# Substitutions in a nanobody against an Acetobacteraceae heme-binding protein

The starting design is a 117-residue nanobody (VHH) directed at a heme-binding protein from Acetobacteraceae, possibly a single domain of it. All structures and outcomes are computational predictions, not measurements.

Target: MHTLYHRIDSAMTAIEAHSERYCCCVLNEQGQEILFFRSTEILPCSEGFSRAKAVTAHAFQLDTQTLLTISQITEAIKDTRYCFLAGGLIFPSPTGKTLFIGLSSDKPDSDHKAALAAAQALTSTEILP

Starting design: QVQLQESGGGLVQAGGSLRLSCAASGSTDNIDQFGWYRQAPGKQRELVAVIFGSAEFDADSVKGRFTISRDNAKNTVYLQMDSLRPEDTAVYYCNARAVKGGFKEYWGQGTQVTVSS

The two are predicted to dock like this:
């Protein structure tokens, strides 16, 4: 099995195109956290938001940006485990391993795009020496 | 493994109704979620309705006008569109998601809905 750890530098570079201050959480298909990485300077609450976004994408099997368009769900569910803000992402890997990603940054309007960039960098199939 | 075929699109006058169908074939037993999305020219694709198991939701942009439903015996998902408006003009896509055995997502080819004033 390929380790995602070799791709973290690429993922950080990809996220930095969108925001320099962030937290990124990655869950496997069972909802277990397999990666967490962050910039050195961001508010500690962003750790919690990044994790909650990933948990939410996993629990609902939808990106949190999409869930925001269904007020019936976001208004009815009062559970502190969940964060319905954009930045929670389901990413089916080319290798067949789906990642559930949560990204929280100081530029929330870019969180979805940053999560997608991170996922693409983490799952790149480029051949390494 | 799963193929989705939309039908029922066409031209309809504003205020009218239309029913879209999405026939699912192949390995459909593990599908956990169906959805309808739409994309108007020059705009991003957006969700209009979703089913989680037996729970049915419509998106805020179409709230109260569109209803998603499923007929398990026919492996078919429907979108009932009532009180249609010109801004509902778009290509409508059926979507299915399966989680058992790893996440998989399937899309139909789309069906055009045009609402004239």
């Amino acid at each position: 099995m390929h380790t995602l750890y070799h791709r973290i530098d690429s993922a950080m570079t990809a996220i930095e195109a969108h925001s320099e201050r962030y937290c990124c959480c990655v869950l496997n298909e069972q909802g277990q956290e397999i990666l967490f990485f962050r910039s050195t300077e961001i508010l500690p609450c962003s750790e919690g938001f990044s994790r909650a976004k990933a948990v939410t994408a996993h629990a609902f099997q939808l990106d949190t940006q999409t869930l925001l368009t269904i007020s019936q769900i976001t208004e009815a569910i009062k559970d502190t485990r969940y964060c319905f803000l954009a930045g929670g992402l389901i990413f089916p890997s080319p290798t067949g391993k789906t990642l559930f990603i949560g990204l929280s940054s100081d530029k929330p309007d870019s969180d979805h795009k940053a999560a997608l960039a991170a996922a693409q960098a983490l799952t790149s199939t480029e051949i390494l020496p | 493994q799963v193929q989705l075929q939309e039908s029922g699109g066409g031209l309809v006058q504003a205020g009218g109704s239309l029913r879209l169908s999405c026939a699912a074939s192949g390995s459909t037993d593990n599908i956990d979620q169906f959805g309808w999305y739409r994309q108007a020219p020059g705009k991003q694709r957006e969700l209009v309705a979703v089913i989680f198991g037996s729970a049915e939701f419509d998106a805020d942009s179409v709230k109260g006008r569109f209803t998603i439903s499923r007929d398990n015996a026919k492996n078919t998902v429907y979108l009932q569109m009532d009180s249609l408006r010109p801004e509902d003009t778009a290509v409508y896509y059926c979507n299915a998601r399966a989680v058992k055995g790893g996440f998989k997502e399937y899309w139909g080819q789309g069906t055009q809905v045009t609402v004239s004033s």

Numbering is sequential along each chain, not by an antibody scheme. The binder's CDR2 and framework cover target residues 60 to 73: F52 and F57 share target I73, L47 rests on target T66 and I70, and D58 and D60 hydrogen-bond to target Q72, T69 and S71. Binder Q33 (CDR1) and R97 (CDR3) bond to the backbone of target F60 and Q61, respectively. Binder F103 (CDR3) lies against target I90, P92 and T98.

## Design 1

Carrying F to Y at positions 52 and 103, the binder forms a stronger predicted interaction than the starting design. Y52 trades contact with target L62 and I73 for a hydrogen bond to the target F60 backbone. Y103 leaves target P92, adds E29, Q61 and F100, and makes a backbone hydrogen bond to E29. Either tyrosine may be responsible, and both are carried forward.

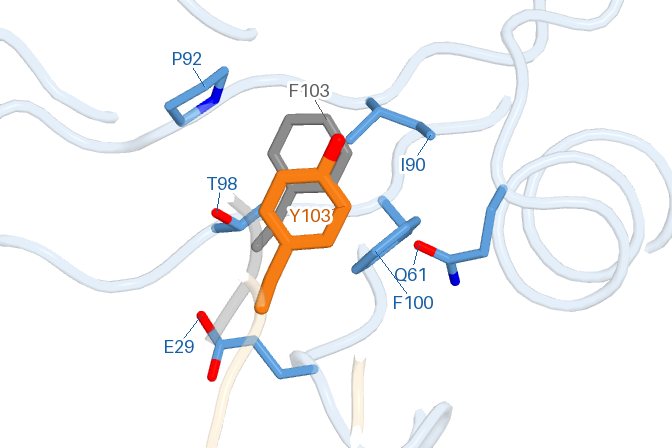
F to Y at position 103 near target E29, Q61, I90 and F100, with the old side chain gray, the new orange and the target blue. Each close-up shows one of several predicted models, with close polar atoms joined by dashes; some don't hold up in repeat predictions, and the text doesn't count them.

## Design 2

Relative to the best design so far, E to T at position 56 and Y to K at position 103 greatly weaken the predicted association. No reliable pose emerges. Binder E56 only grazed target Q72, so the likelier cause is placing charged lysine against the nonpolar target I90 and F100.

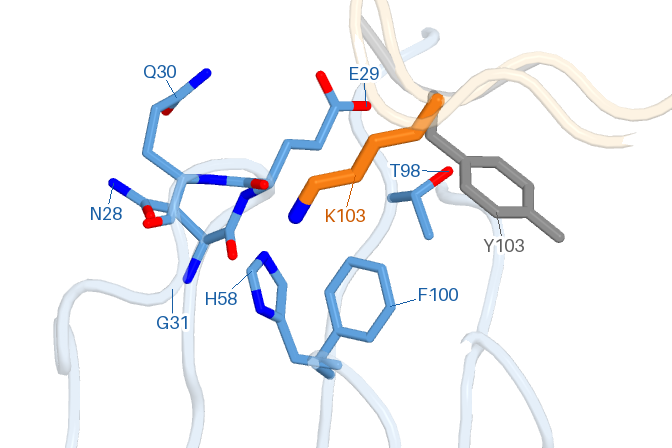
Y to K at position 103, overlaid on the earlier pose near target E29, T98 and F100.

## Design 3

With V to A at position 50, Y to L at position 52 and F to M at position 57, predicted binding is inferior to the best design so far. Binder A50 has no stable contact, L52 exchanges target F60 and its hydrogen bond for L62, and M57 adds target I70. These CDR2 side chains may together fill the hydrophobic surface less well.

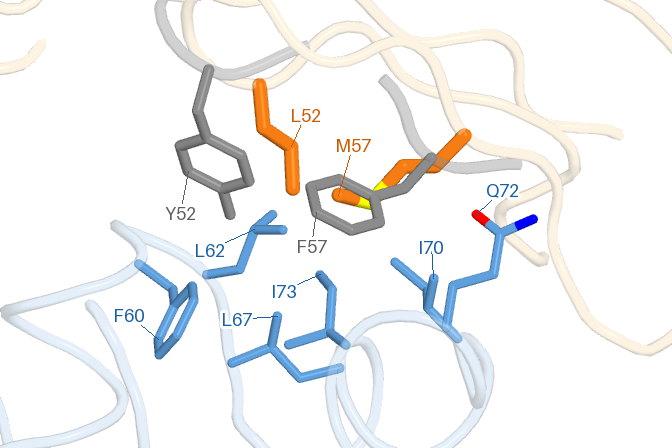
F to M at position 57 and Y to L at position 52, with target F60, L62, I70 and I73.

## Design 4

Under Y to N at position 52 and Y to L at position 103, the computed affinity falls steeply. The binder's placement becomes uncertain. Asparagine is probably a poor partner for the ring of target F60, and leucine may be too small to span target E29, I90 and F100.

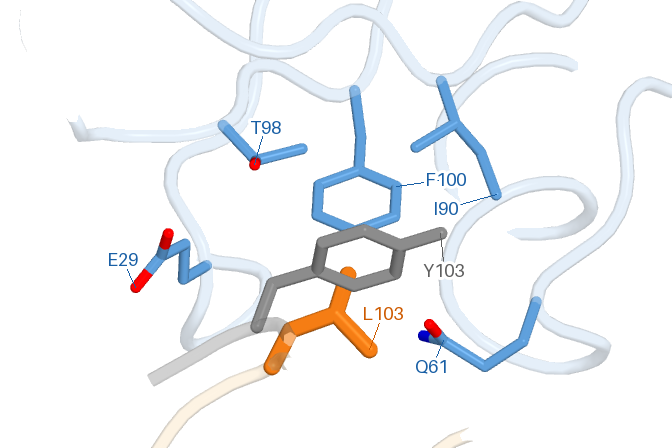
Y to L at position 103, overlaid on the earlier pose near target E29, I90 and F100.

## Design 5

When A to D at position 59 and R to T at position 97 are introduced, predicted binding is much weakened. The model finds no dependable pose. Threonine is probably too short to replace arginine's bond to the target Q61 backbone, while D59 adds negative charge between binder D58 and D60.

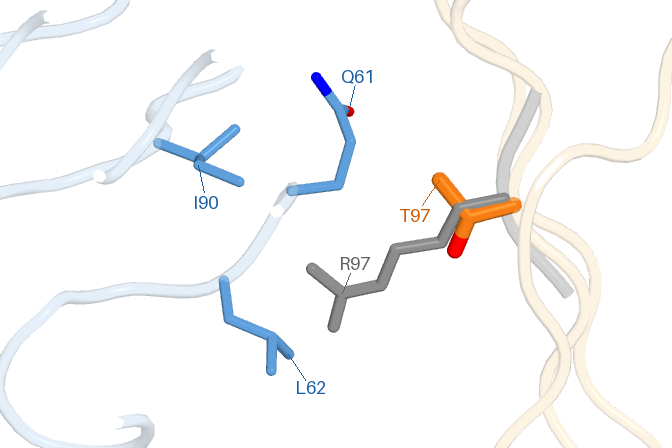
R to T at position 97, overlaid on the earlier pose near target Q61 and L62.

## Design 6

With F to L at position 57, D to Y at position 58 and A to L at position 59, the binder is predicted to bind far more loosely. No convincing complex forms. Binder D58 had hydrogen-bonded to target Q72, which bulky tyrosine may disrupt, but the three substitutions cannot be separated here.

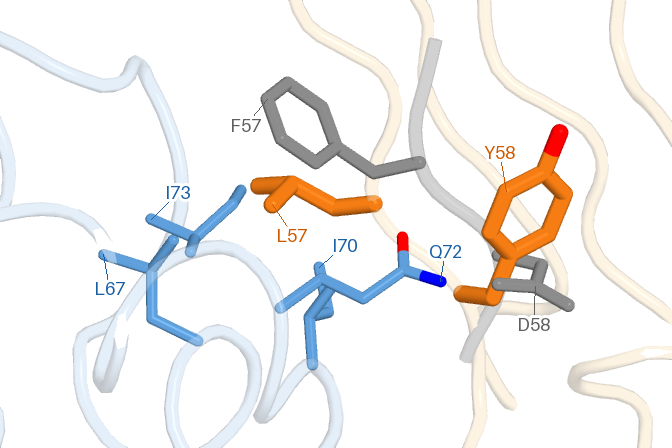
F to L at position 57 and D to Y at position 58, overlaid on the earlier pose near target I70, Q72 and I73.

## Design 7

Carrying Q to V at position 33 and Y to P at position 103, the binder forms a much weaker predicted interaction. Its pose is unresolved. Valine cannot reproduce glutamine's hydrogen bonds to the target F60 and Q61 backbone, and proline lacks both an aromatic ring and a backbone NH.

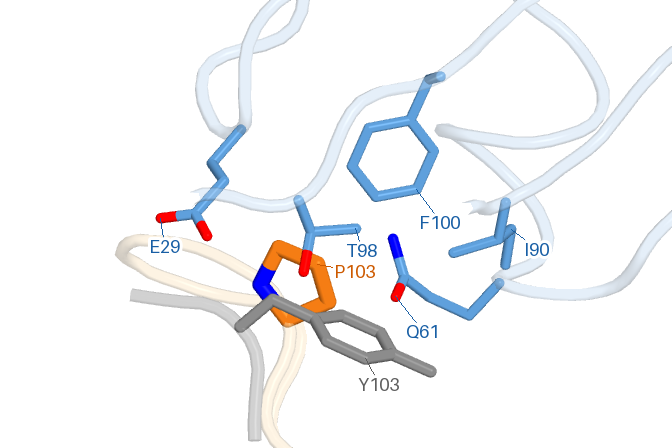
Y to P at position 103, overlaid on the earlier pose near target E29, I90 and F100.

## Design 8

F to L at position 57 and V to N at position 99 strengthen the predicted association. Binder L57 keeps target Q72 and I73 and adds I70. Where valine rested on target Q61, N99 hydrogen-bonds to target H58 and the E29 backbone, and binder D32 now bonds to Q61. Both substitutions are retained, suggesting that L57 alone did not undo design 6.

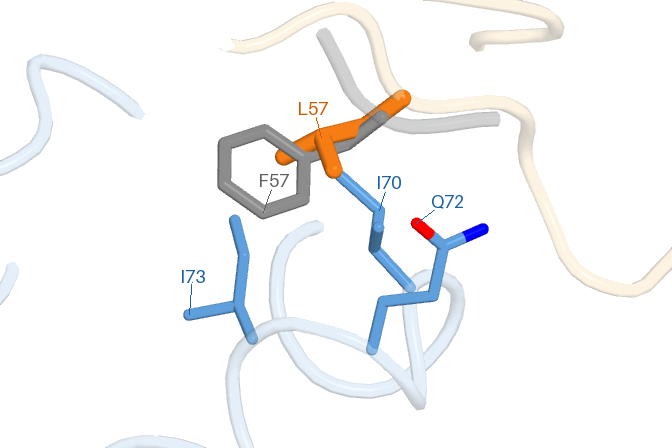
F to L at position 57, with target I70, Q72 and I73.

## Design 9

With D to T at position 32 and Y to F at position 52, predicted binding is inferior to design 8. Binder T32 loses target Q61, and F52 gains target L62 and I73 but cannot hydrogen-bond to F60. Binder N99 also loses both its bonds, so reduced polar contact plausibly explains the decline.

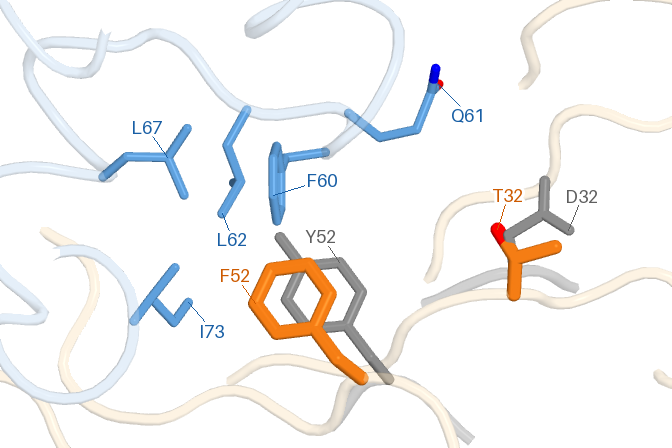
Y to F at position 52 and D to T at position 32, with target F60, Q61, L62 and I73.

## Design 10

Under G to K at position 102 and Y to L at position 103, the computed affinity drops sharply. Binder K102 reaches target G96, while L103 holds target I90 and T98 but loses E29 and F100. Binder N99 also releases target E29, suggesting that CDR3 shifts away from that loop.

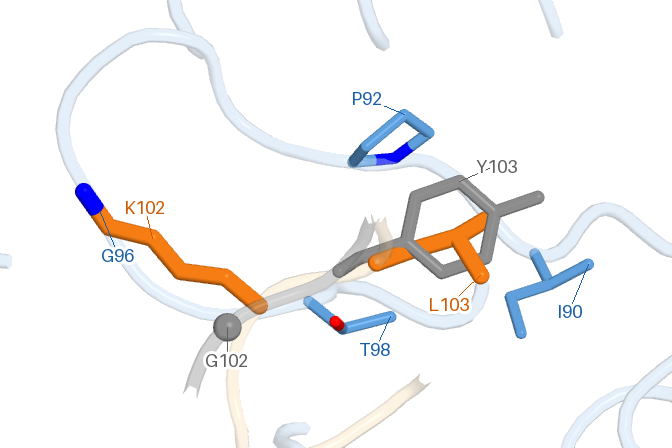
Y to L at position 103 and G to K at position 102 near target I90, G96 and T98, with the old binder overlaid on the new pose.

## Design 11

When Y to F at position 52 and Y to P at position 103 are introduced, modelled binding is greatly weakened. Binder F52 still touches target F60, without the hydrogen bond. P103 loses target I90 and the backbone bond to E29, and binder D32 and N99 lose their bonds. Design 9 also carried F52 and declined less, which points toward the proline.

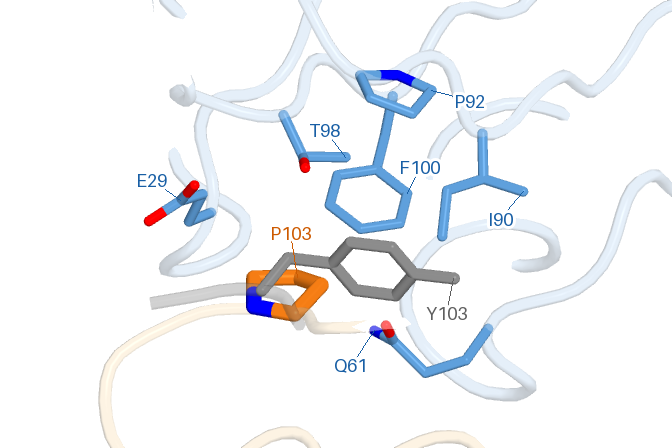
Y to P at position 103, with target E29, I90, T98 and F100.

## Design 12

With N to F at position 99 and Y to I at position 103, the binder is expected to bind far more loosely. No trustworthy pose is found. Phenylalanine cannot make asparagine's bonds to target E29 and H58, and isoleucine probably covers less of the target than tyrosine did.

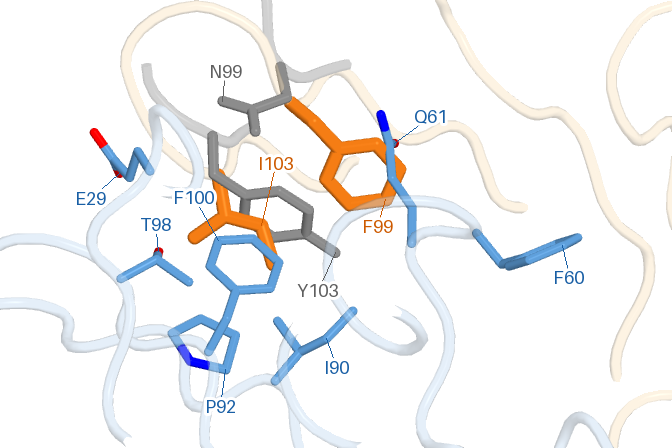
Y to I at position 103 and N to F at position 99, overlaid on the earlier pose near target E29, I90 and F100.

## Design 13

Carrying D to Q at position 58 and R to A at position 97, the binder forms a far weaker predicted interaction. It docks without confidence. Alanine cannot supply arginine's bond to the target Q61 backbone, and the longer, neutral glutamine may not reproduce aspartate's bond to target Q72.

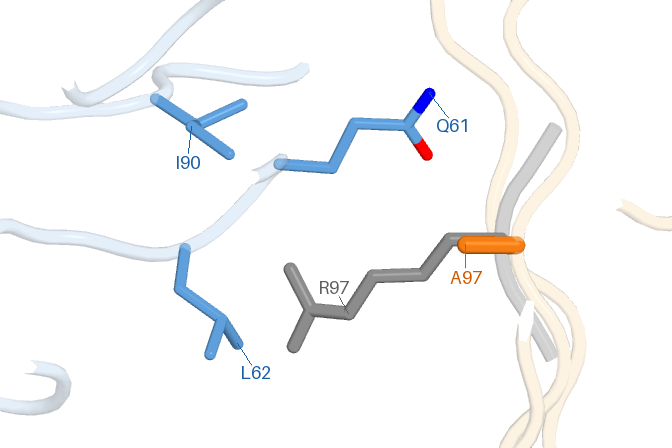
R to A at position 97, overlaid on the earlier pose near target Q61 and L62.

## Design 14

D to N at position 58, A to L at position 98 and G to S at position 102 greatly weaken the predicted association. The binding geometry is undefined. Binder A98 and G102 had only marginal target contact, so suspicion falls on the lost carboxylate facing target Q72, although leucine could also crowd CDR3.

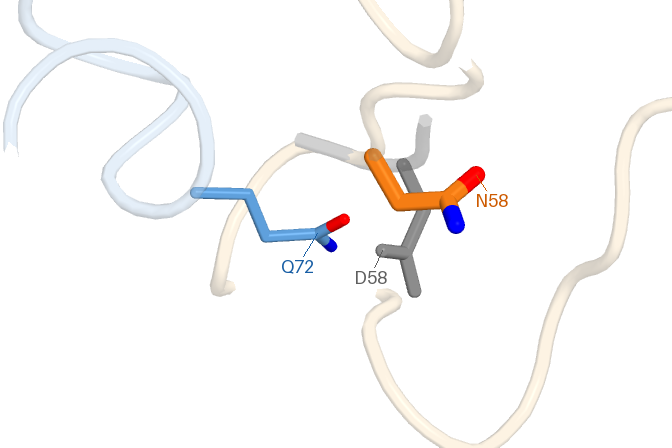
D to N at position 58, overlaid on the earlier pose beside target Q72.

## Design 15

With Y to I at position 52, A to V at position 98 and G to S at position 102, predicted binding is superior to design 8. All three new residues only brush the target, and the bonds from binder position 52 to target F60 and from N99 to target H58 disappear. However, binder D58 and G101 gain backbone bonds to target Q72 and Q30, and Y103 regains target Q61. The benefit may therefore come indirectly, through loop positioning. All three substitutions are kept.

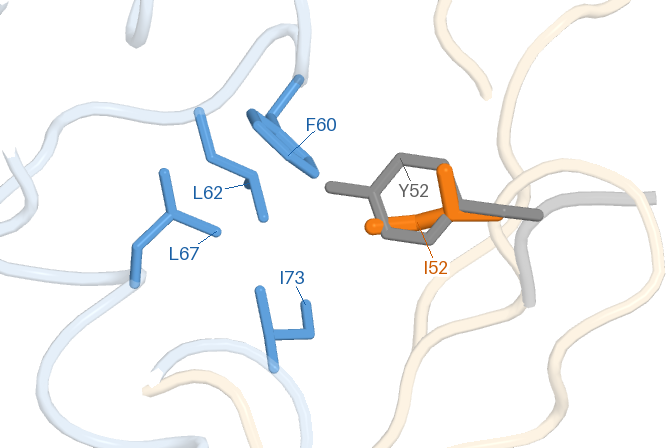
Y to I at position 52, with target F60, L62 and I73.

## Design 16

Under Q to L at position 33 and L to Q at position 57, the computed affinity falls far below that of design 15. No credible pose remains. The pair plausibly mismatches both sites, removing a hydrogen-bond donor from the target F60 backbone and setting a polar amide against target I70 and I73.

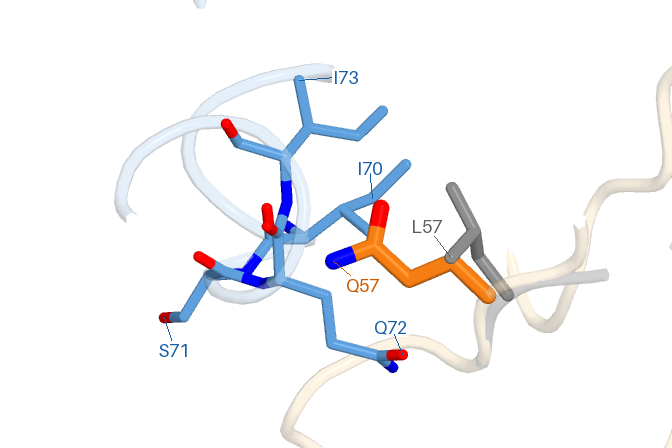
L to Q at position 57, overlaid on the earlier pose near target I70, Q72 and I73.

## Design 17

When N to Q at position 99 and S to N at position 102 are introduced, predicted binding is much weakened. Binder Q99 keeps the bond to target E29 and adds bonds to H58 and Q61, while N102 remains peripheral. Binder D32 and G101 lose their bonds to target Q61 and Q30, but the contacts do not readily explain so large a decline.

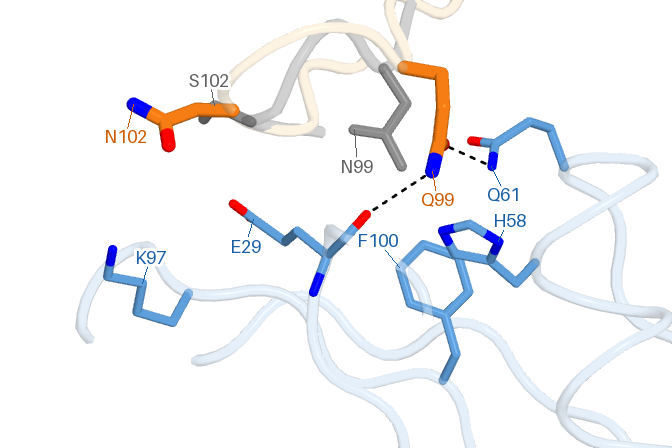
N to Q at position 99 and S to N at position 102, with target E29, H58, Q61 and K97.

## The best design and what the target favors

Design 15 is the best overall, with a confidently modelled interface and far stronger predicted binding than the start. It differs from the start at I52, L57, V98, N99, S102 and Y103.

Final design: QVQLQESGGGLVQAGGSLRLSCAASGSTDNIDQFGWYRQAPGKQRELVAVIIGSAELDADSVKGRFTISRDNAKNTVYLQMDSLRPEDTAVYYCNARVNKGSYKEYWGQGTQVTVSS

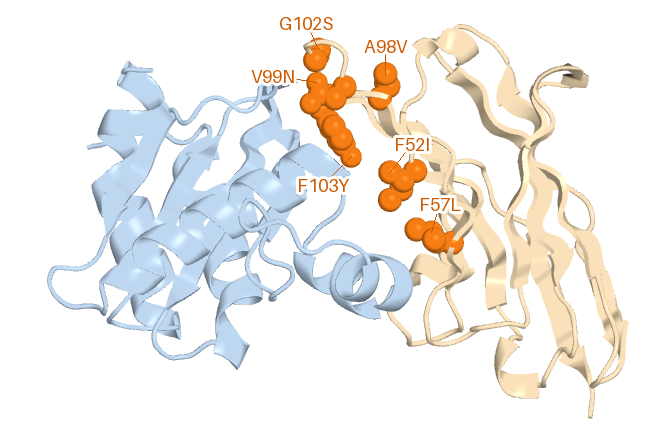
The final complex, with the target pale blue, the binder pale orange and side chains that differ from the start as orange spheres.

Because substitutions always came in groups, single-position preferences are inferences. The predictions favor tyrosine at binder position 103, spanning target E29, Q61, I90, T98 and F100, and a hydrophobic residue such as leucine at 57, against target I70 and I73. Position 52 accepts tyrosine or isoleucine, so its hydrogen bond appears dispensable.

Around these, the predictions favor specific polar partners: binder D32 and R97 for target Q61, Q33 for the F60 backbone, D58 for Q72 and N99 for the E29 backbone. Framework L47 and D60 also carry the interface but were never varied. The models argue against lysine, proline, leucine or isoleucine at 103, glutamine at 57, and replacing Q33, D58 or R97. Even conservative polar exchanges at 58 and 99 accompany large predicted losses.